The target is a plasmid stabilization protein from Roseateles.

Target sequence: MRVHLLPEAEQDLIAIHEYIARHDRRRALAFVLSLRDKIEALSHMPDAHPFIGRGDVRRRLHGRYVILFRLDLARSRVTVQRVLHSAQDLEKLELL

Starting antibody Fv, with heavy (HC) and light (LC) chains each numbered sequentially: VH: EVQLLESGGGLVQPGGSLRLSCAASGFDFEPYIMGWVRQAPGKGLEWVSSITGIIIQTYYADSVKGRFTISRDNSKNTLYLQMNSLRAEDTAVYYCAKGWAFKGSFYFDYWGQGTLVTVSS VL: DIQMTQSPSSLSASVGDRVTITCRASQYIRSSLNWYQQKPGKAPKLLIYSASSLQSGVPSRFSGSGSGTDFTLTISSLQPEDFATYYCQQTRTYPFTFGQGTKVEIK

Predicted starting complex, target first:
């Protein structure tokens, strides 16, 4: 399946890089590239990842971050909706 | 410290092609969304295209879809715009711009000086 | 596509005046609205992002307000260096459309 990011998820990756880069620029780039690897790996067995209990949204953990995504079977596509710090309140997220 | 330097503009006949380049320095190029924004003489700003950094995705204005291709080379810190099948209405100054995102908002925080593309017979 | 309409298209004002420029979106855009300043022969410069957040290095006389569809850029005390054209831009959805611009001329 192909992996696609919503604009909000693209923006989340920038924000994660900038948050870390304030303290460690080299670590910031290395970390967001490791997030990329986990996101791209969702093309393989994406249905192995648990639902979060909000519609058909699933999660994949990477460190202290959570990758939120849906399967779009009609387009044979994995749609990444958000990439957030795990301390955030998932119940209050606006997902679409 | 952030610098964006466009090049590759010039005079071209309708139906011709040009490749614009934008050399970036003063920041870690790879993670940022980059874009092209154009301004026809005496007119306003028009967004043309954007390309994401970490996971590559491309977006185009309808007026350029199928004719323009945005790309980037992270090893050279360079953004490109391949412009094919040029039309008179593509005549503009083309700006390279660096994107930033915060709290679900996206914006261009740094801009180059622009390069002029003139499409004329 | 979301159309962005600025008012006025141009204005003249004296140094020290309070200047207000409005921007209206054809659809709901939350607060995904930016303001740029462009001086003749120069590239645009970001002033305000997310409707009301001031970009670093921008003088505090600039402020933005609004949400939804109606937005305002305010210059509390116009300075000679504020002669420019001002553009709003929505970034809620692609294509990221700009307003037509507002030219501010100093009397």
């Amino acid at each position: 399946m192909r992996v696609h990011l919503l604009p909000e998820a693209e923006q989340d990756l920038i924000a994660i890089h900038e948050y870390i880069a304030r303290h460690d620029r080299r670590r910031a780039l290395a970390f967001v590239l490791s997030l990329r690897d986990k996101i791209e790996a969702l093309s393989h067995m994406p249905d192995a990842h648990p639902f979060i209990g909000r519609g058909d949204v699933r999660r994949r953990l990477h460190g202290r971050y959570v990758i939120l995504f849906r399967l779009d079977l009609a387009r044979s596509r994995v749609t990444v909706q958000r990439v957030l710090h795990s301390a955030q309140d998932l119940e209050k997220l606006e997902l679409l | 410290e952030v610098q964006l330097l466009e090049s590759g503009g010039g005079l071209v006949q309708p139906g011709g092609s040009l490749r614009l380049s934008c050399a970036a320095s003063g920041f870690d190029f790879e993670p940022y969304i980059m874009g092209w924004v154009r301004q026809a003489p005496g007119k306003g700003l028009e967004w043309v295209s954007s390309i994401t950094g970490i996971i590559i995705q491309t977006y185009y204005a309808d007026s350029v879809k199928g004719r323009f291709t945005i790309s980037r080379d992270n090893s050279k810190n360079t953004l490109y715009l391949q412009m094919n099948s040029l039309r008179a209405e593509d005549t503009a100054v083309y700006y390279c711009a660096k994107g930033w995102a915060f709290k679900g908002s996206f914006y261009f925080d740094y801009w180059g000086q622009g390069t002029l593309v003139t499409v004329s017979s | 596509d979301i159309q962005m309409t600025q008012s006025p298209s141009s204005l003249s004002a004296s140094v020290g005046d309070r200047v207000t420029i409005t921007c209206r979106a054809s659809q709901y855009i939350r607060s995904s609205l930016n303001w740029y300043q462009q001086k003749p022969g120069k590239a645009p410069k970001l002033l305000i992002y997310s409707a009301s957040s001031l970009q670093s290095g921008v003088p505090s006389r600039f402020s933005g307000s609004g949400s939804g569809t109606d937005f305002t850029l305010t210059i509390s005390s116009l300075q000679p260096e504020d002669f420019a054209t001002y553009y709003c831009q929505q970034t809620r959805t692609y294509p990221f459309t700009f307003g037509q611009g507002t030219k501010v001329e100093i009397k």

Every structure and binding effect here is a computed prediction, not a laboratory measurement.

## Variant 1: HC I54->D and Q57->W

We begin in CDR-H2, with HC I54->D and Q57->W. In simulations of the complex, this variant binds far less favorably than the parent sequence, our best design at any given point. In the parent, HC I54 rests against target L13, V32 and R36, while HC Q57 touches target H4 and L5 and hydrogen-bonds to the L5 backbone and to E10.

The variant cannot be placed reliably, so we have no new contacts to inspect. A charge on a greasy patch could hurt, as could a bulky ring in a polar slot. We keep neither change.

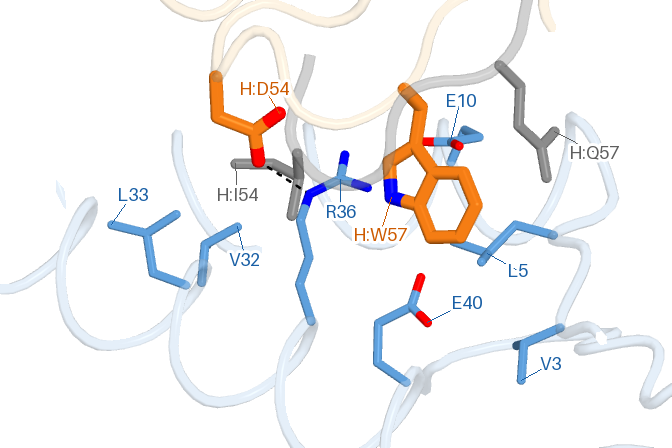
HC I54->D and Q57->W near target L5, E10, V32 and R36, with old side chains gray, new ones orange and target residues blue. These views use one predicted model apiece and draw its polar contacts as dashes; the discussion ignores those that don't recur across predictions.

## Variant 2: HC I54->L

The modeled complex suggests that HC I54->L tightens binding relative to the parent sequence. Leucine meets the same target residues, L13, V32 and R36, but branches farther from the backbone. Nearby, HC D28 gains packing and a hydrogen bond with target H17, and HC E30 reaches target L33. Perhaps the reshaped hydrophobe lets the neighboring loop settle against the helices. We carry L54 forward.

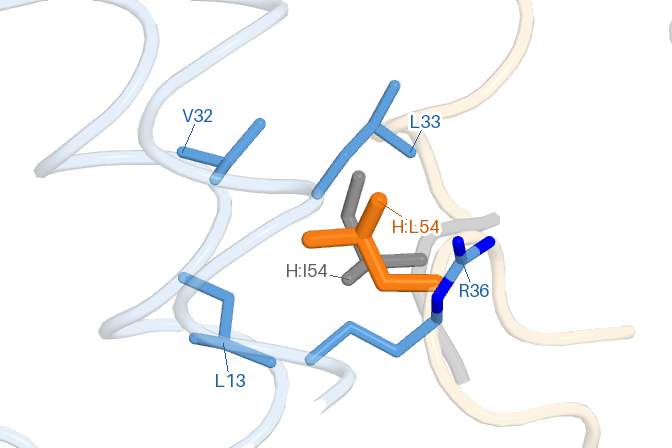
HC I54->L beside target L13, V32, L33 and R36.

## Variant 3: HC W100->Y

With HC W100->Y in place in CDR-H3, the target is predicted to be engaged better than by the parent sequence. Tryptophan lies against target E18; tyrosine keeps that contact and adds a hydrogen bond to it. A smaller, more polar side chain plausibly makes a better neighbor for this glutamate. Y100 joins the parent sequence.

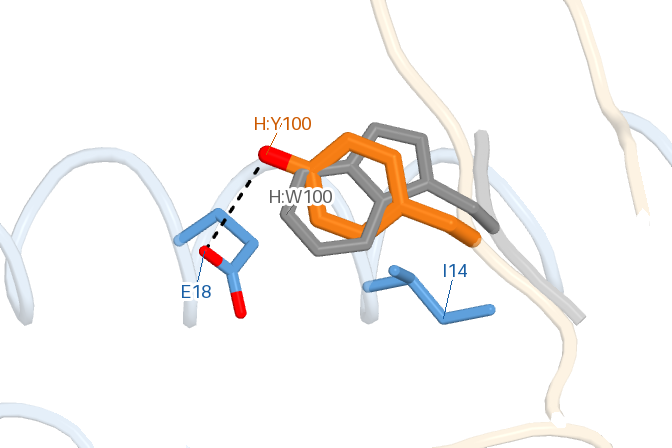
HC W100->Y with target I14 and E18.

## Variant 4: HC I33->F and A101->M

The binder with HC I33->F in CDR-H1 and A101->M in CDR-H3 is a weaker predicted hit than the parent sequence. Both original residues touch target I14, and neither replacement does. The phenylalanine only grazes target E10, while the methionine keeps alanine's contact with target Q11 and reaches E10.

The surroundings shift too. HC Y100, G104 and F106 gain contacts, but HC Q57 and Y59 lose their hydrogen bonds to target E10. There may be too little room around I14 for this much bulk, though we cannot blame either change alone. Both are dropped.

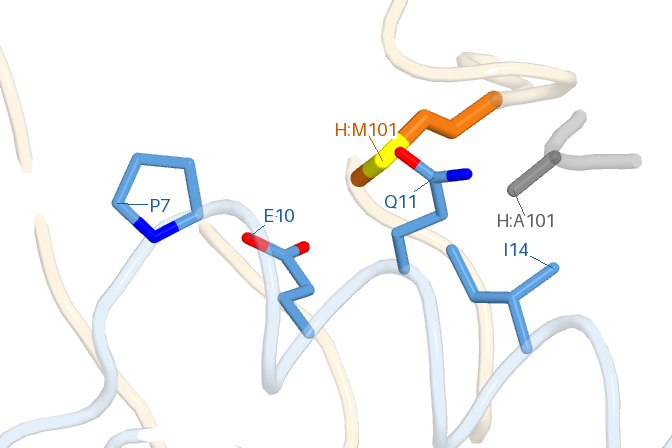
HC A101->M among target P7, E10, Q11 and I14.

## Variant 5: HC P31->V

With HC P31->V in CDR-H1, the modeled complex seems about as tightly bound as before. Proline touches target H17, L29 and V32, whereas valine keeps only H17. Next door, HC E30 gains contact with target L29 and loses its salt bridge to target R36. Either these shifts offset each other or the lost contacts matter little. The parent sequence stays as it is.

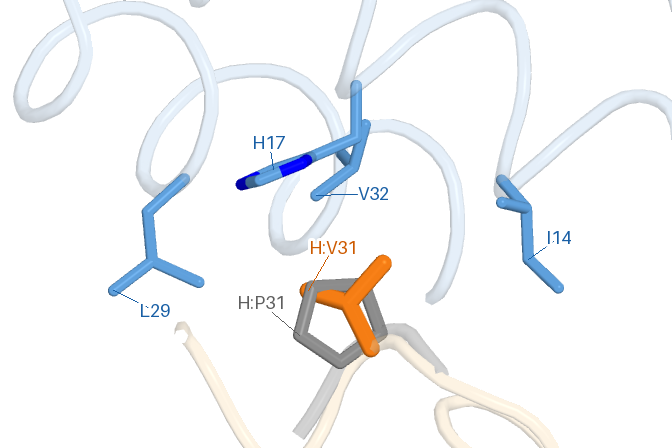
HC P31->V near target I14, H17, L29 and V32.

## Variant 6: HC G104->N

The HC G104->N variant is expected to bind about as well as the parent sequence. This CDR-H3 glycine only brushes target Q11, and the asparagine reaches out to hydrogen-bond with target R82. Why no gain? One possibility is that the bond merely replaces those both partners would make with water. We keep glycine.

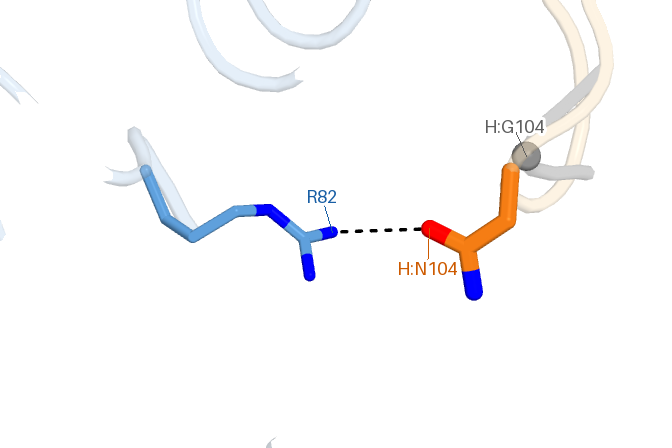
HC G104->N and target R82.

## Variant 7: HC P31->L and Q57->I

In simulations, the variant combining HC P31->L and Q57->I binds far less favorably than the parent sequence. Beforehand, the proline sits against target H17, L29 and V32, and the glutamine bonds to target E10 and the L5 backbone. Afterward, no trustworthy arrangement of the complex emerges. An isoleucine side chain cannot form those hydrogen bonds, which makes it a suspect, but the leucine may contribute too. Neither is retained.

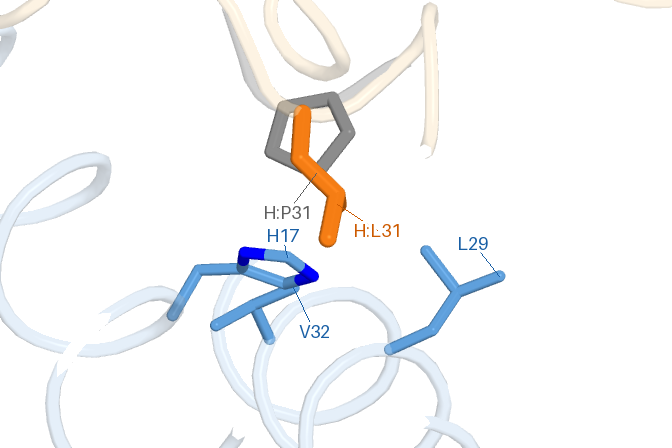
HC P31->L, laid onto the earlier design's pose, near target H17, L29 and V32.

## Variant 8: HC F27->W and E30->F

The modeled complex suggests that HC F27->W and E30->F, both in CDR-H1, greatly loosen binding. Position 27 goes from skimming target R25 to having no lasting contact. Position 30 stays against target L33 and gains L29, but gives up the salt bridge to R36. Meanwhile, HC D28 loses its hold on target H17, and HC P31 leaves target L29. The larger rings may be displacing the loop, and we discard the pair.

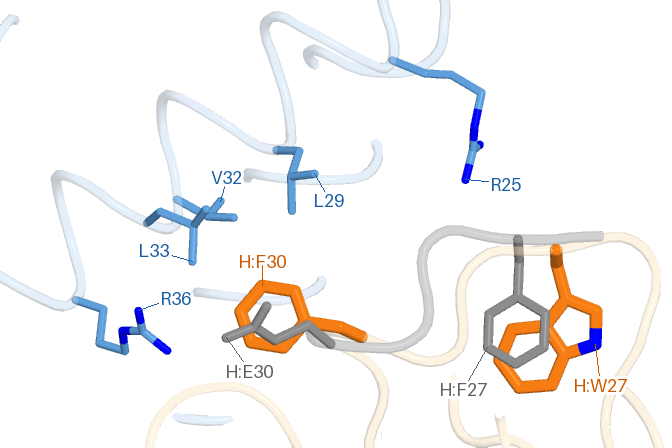
HC F27->W and E30->F with target R25, L29, L33 and R36.

## Variant 9: HC G26->D

With HC G26->D in place, the target is engaged about as well as by the parent sequence, according to the prediction. Neither glycine nor aspartate makes a persistent target contact from this edge of CDR-H1, so the added charge probably has little to act on. We leave glycine there.

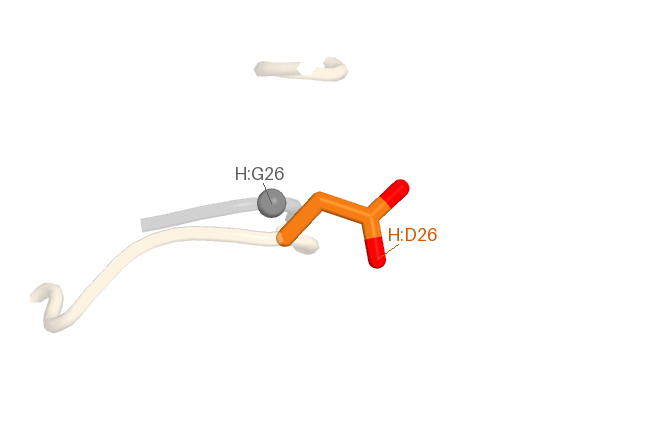
HC G26->D, with no target residue close enough to draw.

## Variant 10: HC E30->I and T52->S

The binder with HC E30->I and T52->S is a stronger predicted hit than the parent sequence. Isoleucine gives up the salt bridge to target R36 and makes only glancing contact with L29 and L33. In CDR-H2, serine keeps threonine's contact with target E10 and adds a hydrogen bond to it, while HC Y59 gains contact with target P7.

Removing threonine's methyl group might let that loop fit more closely, but we cannot divide the credit between the changes. We can infer that the salt bridge is dispensable. Both changes go forward.

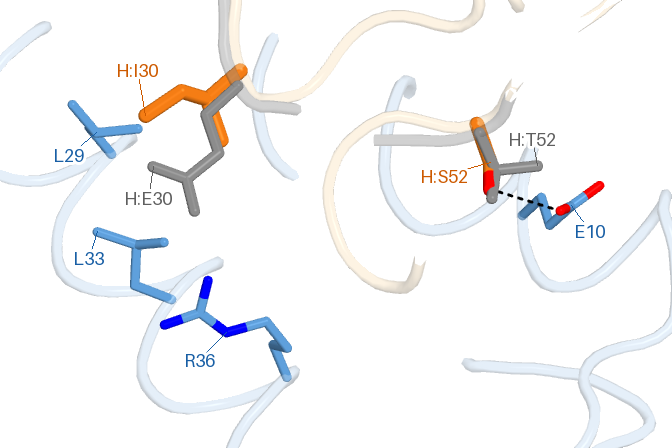
HC E30->I and T52->S with target E10, L29, L33 and R36.

## Variant 11: HC Q57->A

With HC Q57->A, the computed complex seems more loosely bound. Glutamine lies against target L5 and hydrogen-bonds to its backbone and to target E10. Alanine scarcely reaches E10, and HC S52 loses its bond to that residue as well. Here we see position 57 changed alone, and the result suggests that its amide helps fasten CDR-H2 to the target's strand. Glutamine stays.

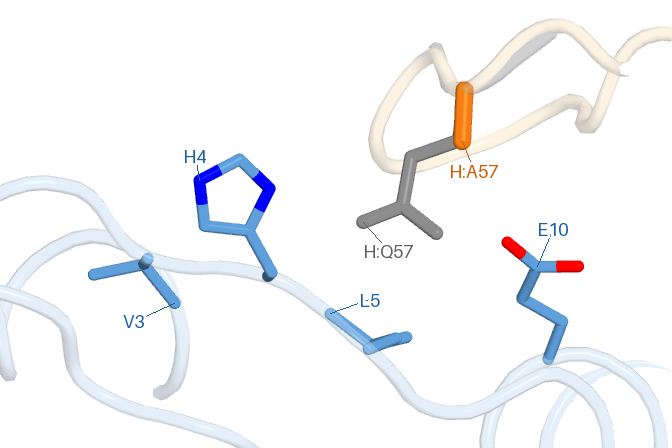
HC Q57->A beside target V3, H4, L5 and E10.

## Variant 12: HC P31->V and Y100->N

The variant with HC P31->V and Y100->N is expected to bind more tightly than the parent sequence. Valine keeps target H17 but lets go of L29, which HC D28 now touches. Asparagine stays against target E18 without tyrosine's hydrogen bond.

These contacts do not readily explain the gain. Valine alone makes little difference in variant 5, which hints at a role for asparagine, but the parent sequence has since changed. We adopt both.

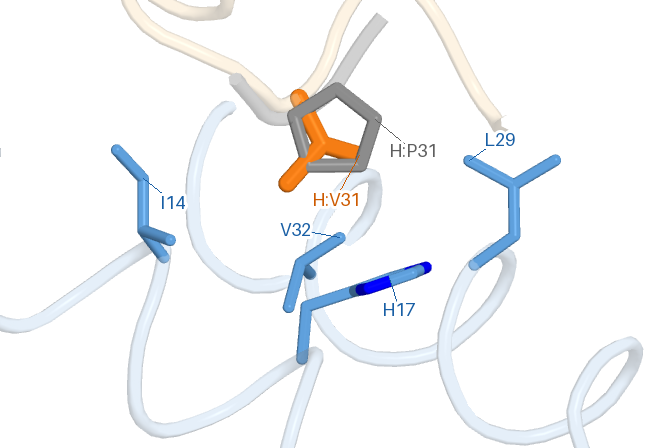
HC P31->V with target I14, H17, L29 and V32.

## Variant 13: HC I33->L and Y59->L

In simulations, the variant with HC I33->L and Y59->L binds about as favorably as the parent sequence. Position 33 draws back to a faint touch on target E10 and I14, and position 59 loses target P7 and E10, hydrogen bond included. HC S52 and Q57 also stop bonding to E10, and LC Y94 leaves P7.

In exchange, the HC S105 backbone bonds to target Q11, and HC F106 meets E10. CDR-H3 may be compensating, or the bonds to E10 may be worth less than they appear. We take neither change.

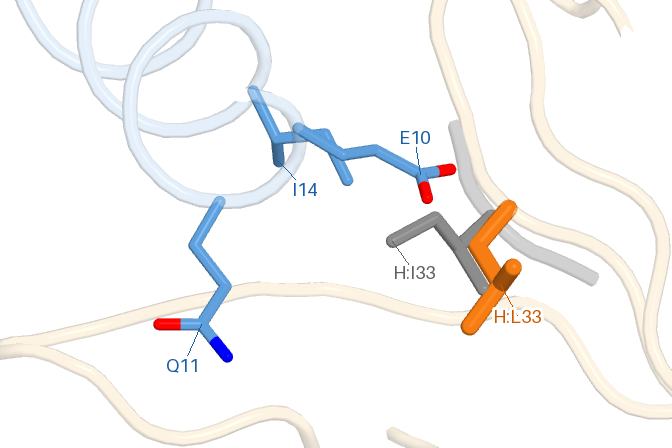
HC I33->L near target E10, Q11 and I14.

## Variant 14: HC D28->E and Q57->N

The modeled complex suggests that HC D28->E and Q57->N leave binding essentially unchanged. Glutamate still touches target H17, but loses the hydrogen bond there and the contact with L29. Asparagine gives up packing against target H4 and L5, yet preserves the bonds to the L5 backbone and E10. LC R92 also gains a salt bridge to target E8. A shorter amide appears adequate at 57, at least in this combination. The parent sequence stands.

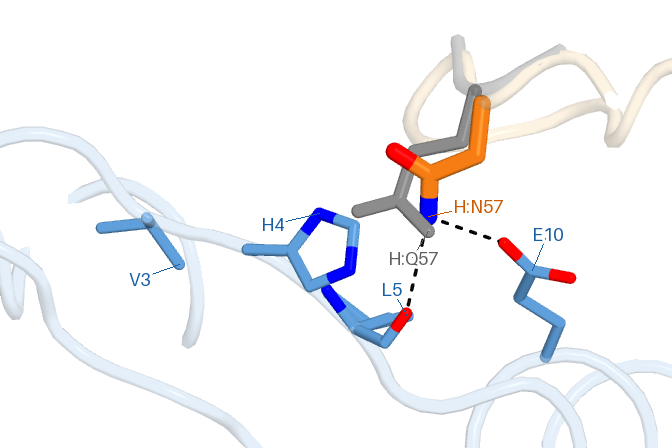
HC Q57->N alongside target V3, H4, L5 and E10.

## Variant 15: HC S52->D

With HC S52->D in place, predicted engagement of the target roughly matches that of the parent sequence. Aspartate still touches target E10, but puts a negative charge where serine offers a hydrogen bond. Elsewhere, HC D28 and Y32 lose contacts with target H17, while HC F102 finds target R22. We might expect repulsion to cost something, and the contacts do not tell us why it is tolerated. We keep serine.

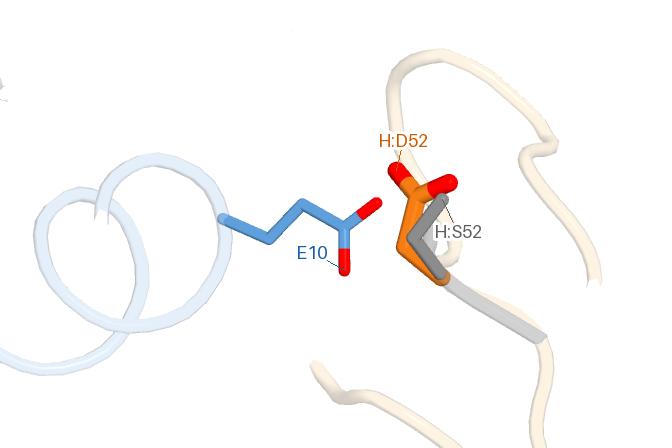
HC S52->D next to target E10.

## Variant 16: HC I33->V

The binder with HC I33->V is predicted to be a comparable hit to the parent sequence. Valine, one carbon smaller, stays on target I14 but no longer reaches E10, and HC S52 loses its bond to E10. A compact aliphatic group facing I14 may be enough here. Isoleucine remains.

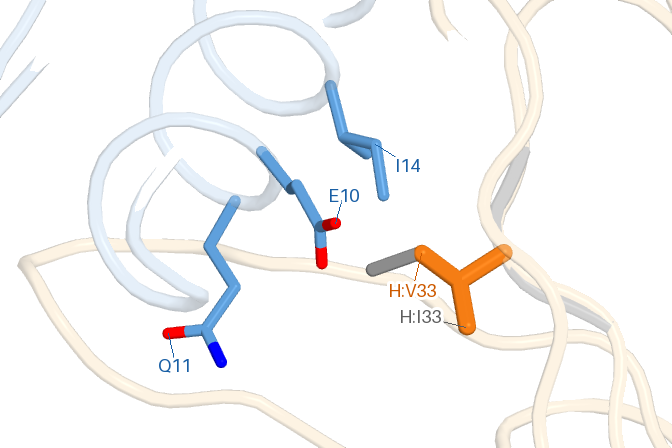
HC I33->V with target E10, Q11 and I14.

## The resulting design and what the target wants

Our best design overall is variant 12, which differs from the start by HC E30->I, P31->V, T52->S, I54->L and W100->N. It is predicted to bind far better than the starting antibody, and its interface is modeled with confidence.

Final sequence: VH: EVQLLESGGGLVQPGGSLRLSCAASGFDFIVYIMGWVRQAPGKGLEWVSSISGLIIQTYYADSVKGRFTISRDNSKNTLYLQMNSLRAEDTAVYYCAKGNAFKGSFYFDYWGQGTLVTVSS VL: DIQMTQSPSSLSASVGDRVTITCRASQYIRSSLNWYQQKPGKAPKLLIYSASSLQSGVPSRFSGSGSGTDFTLTISSLQPEDFATYYCQQTRTYPFTFGQGTKVEIK

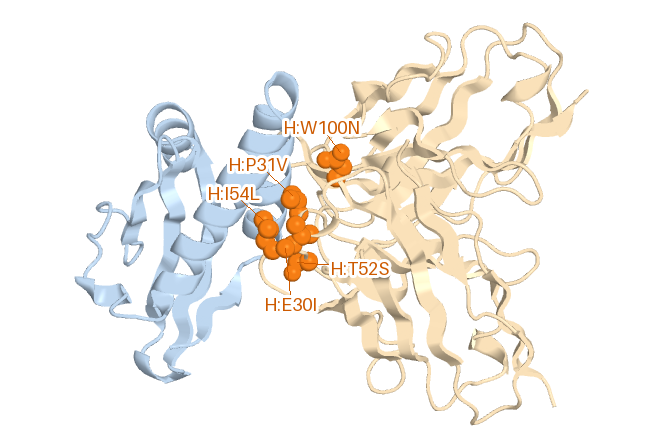
The whole final complex, with the target pale blue, the binder pale orange and side chains that differ from the start as orange spheres.

So what do the predictions favor? The heavy chain carries nearly the whole interface, with LC Y94 adding a touch on target P7. In CDR-H2, they favor aliphatic side chains against the helices: leucine over isoleucine at HC 54, facing target L13, V32 and R36, beside the unvaried HC I55 on target L5, R36, I39 and E40. At HC 57 they favor an amide that can bond to the target's L5 backbone. HC S52 and Y59 bond to target E10, although those bonds appear more negotiable.

Around target I14, the predictions favor compact residues, such as isoleucine or valine at HC 33 and alanine at HC 101. Target H17 and E18 are met by polar groups from HC D28 and Y32, and HC 100 does better with something smaller and more polar than tryptophan. Isoleucine and valine are accommodated at HC 30 and 31, though neither is shown to help alone.

The clearest thing to avoid is removing the amide at HC 57. With less certainty, because the changes come in pairs, the predictions also disfavor a negative charge at HC 54, larger aromatics at HC 27 and 30, and extra bulk at HC 33 and 101.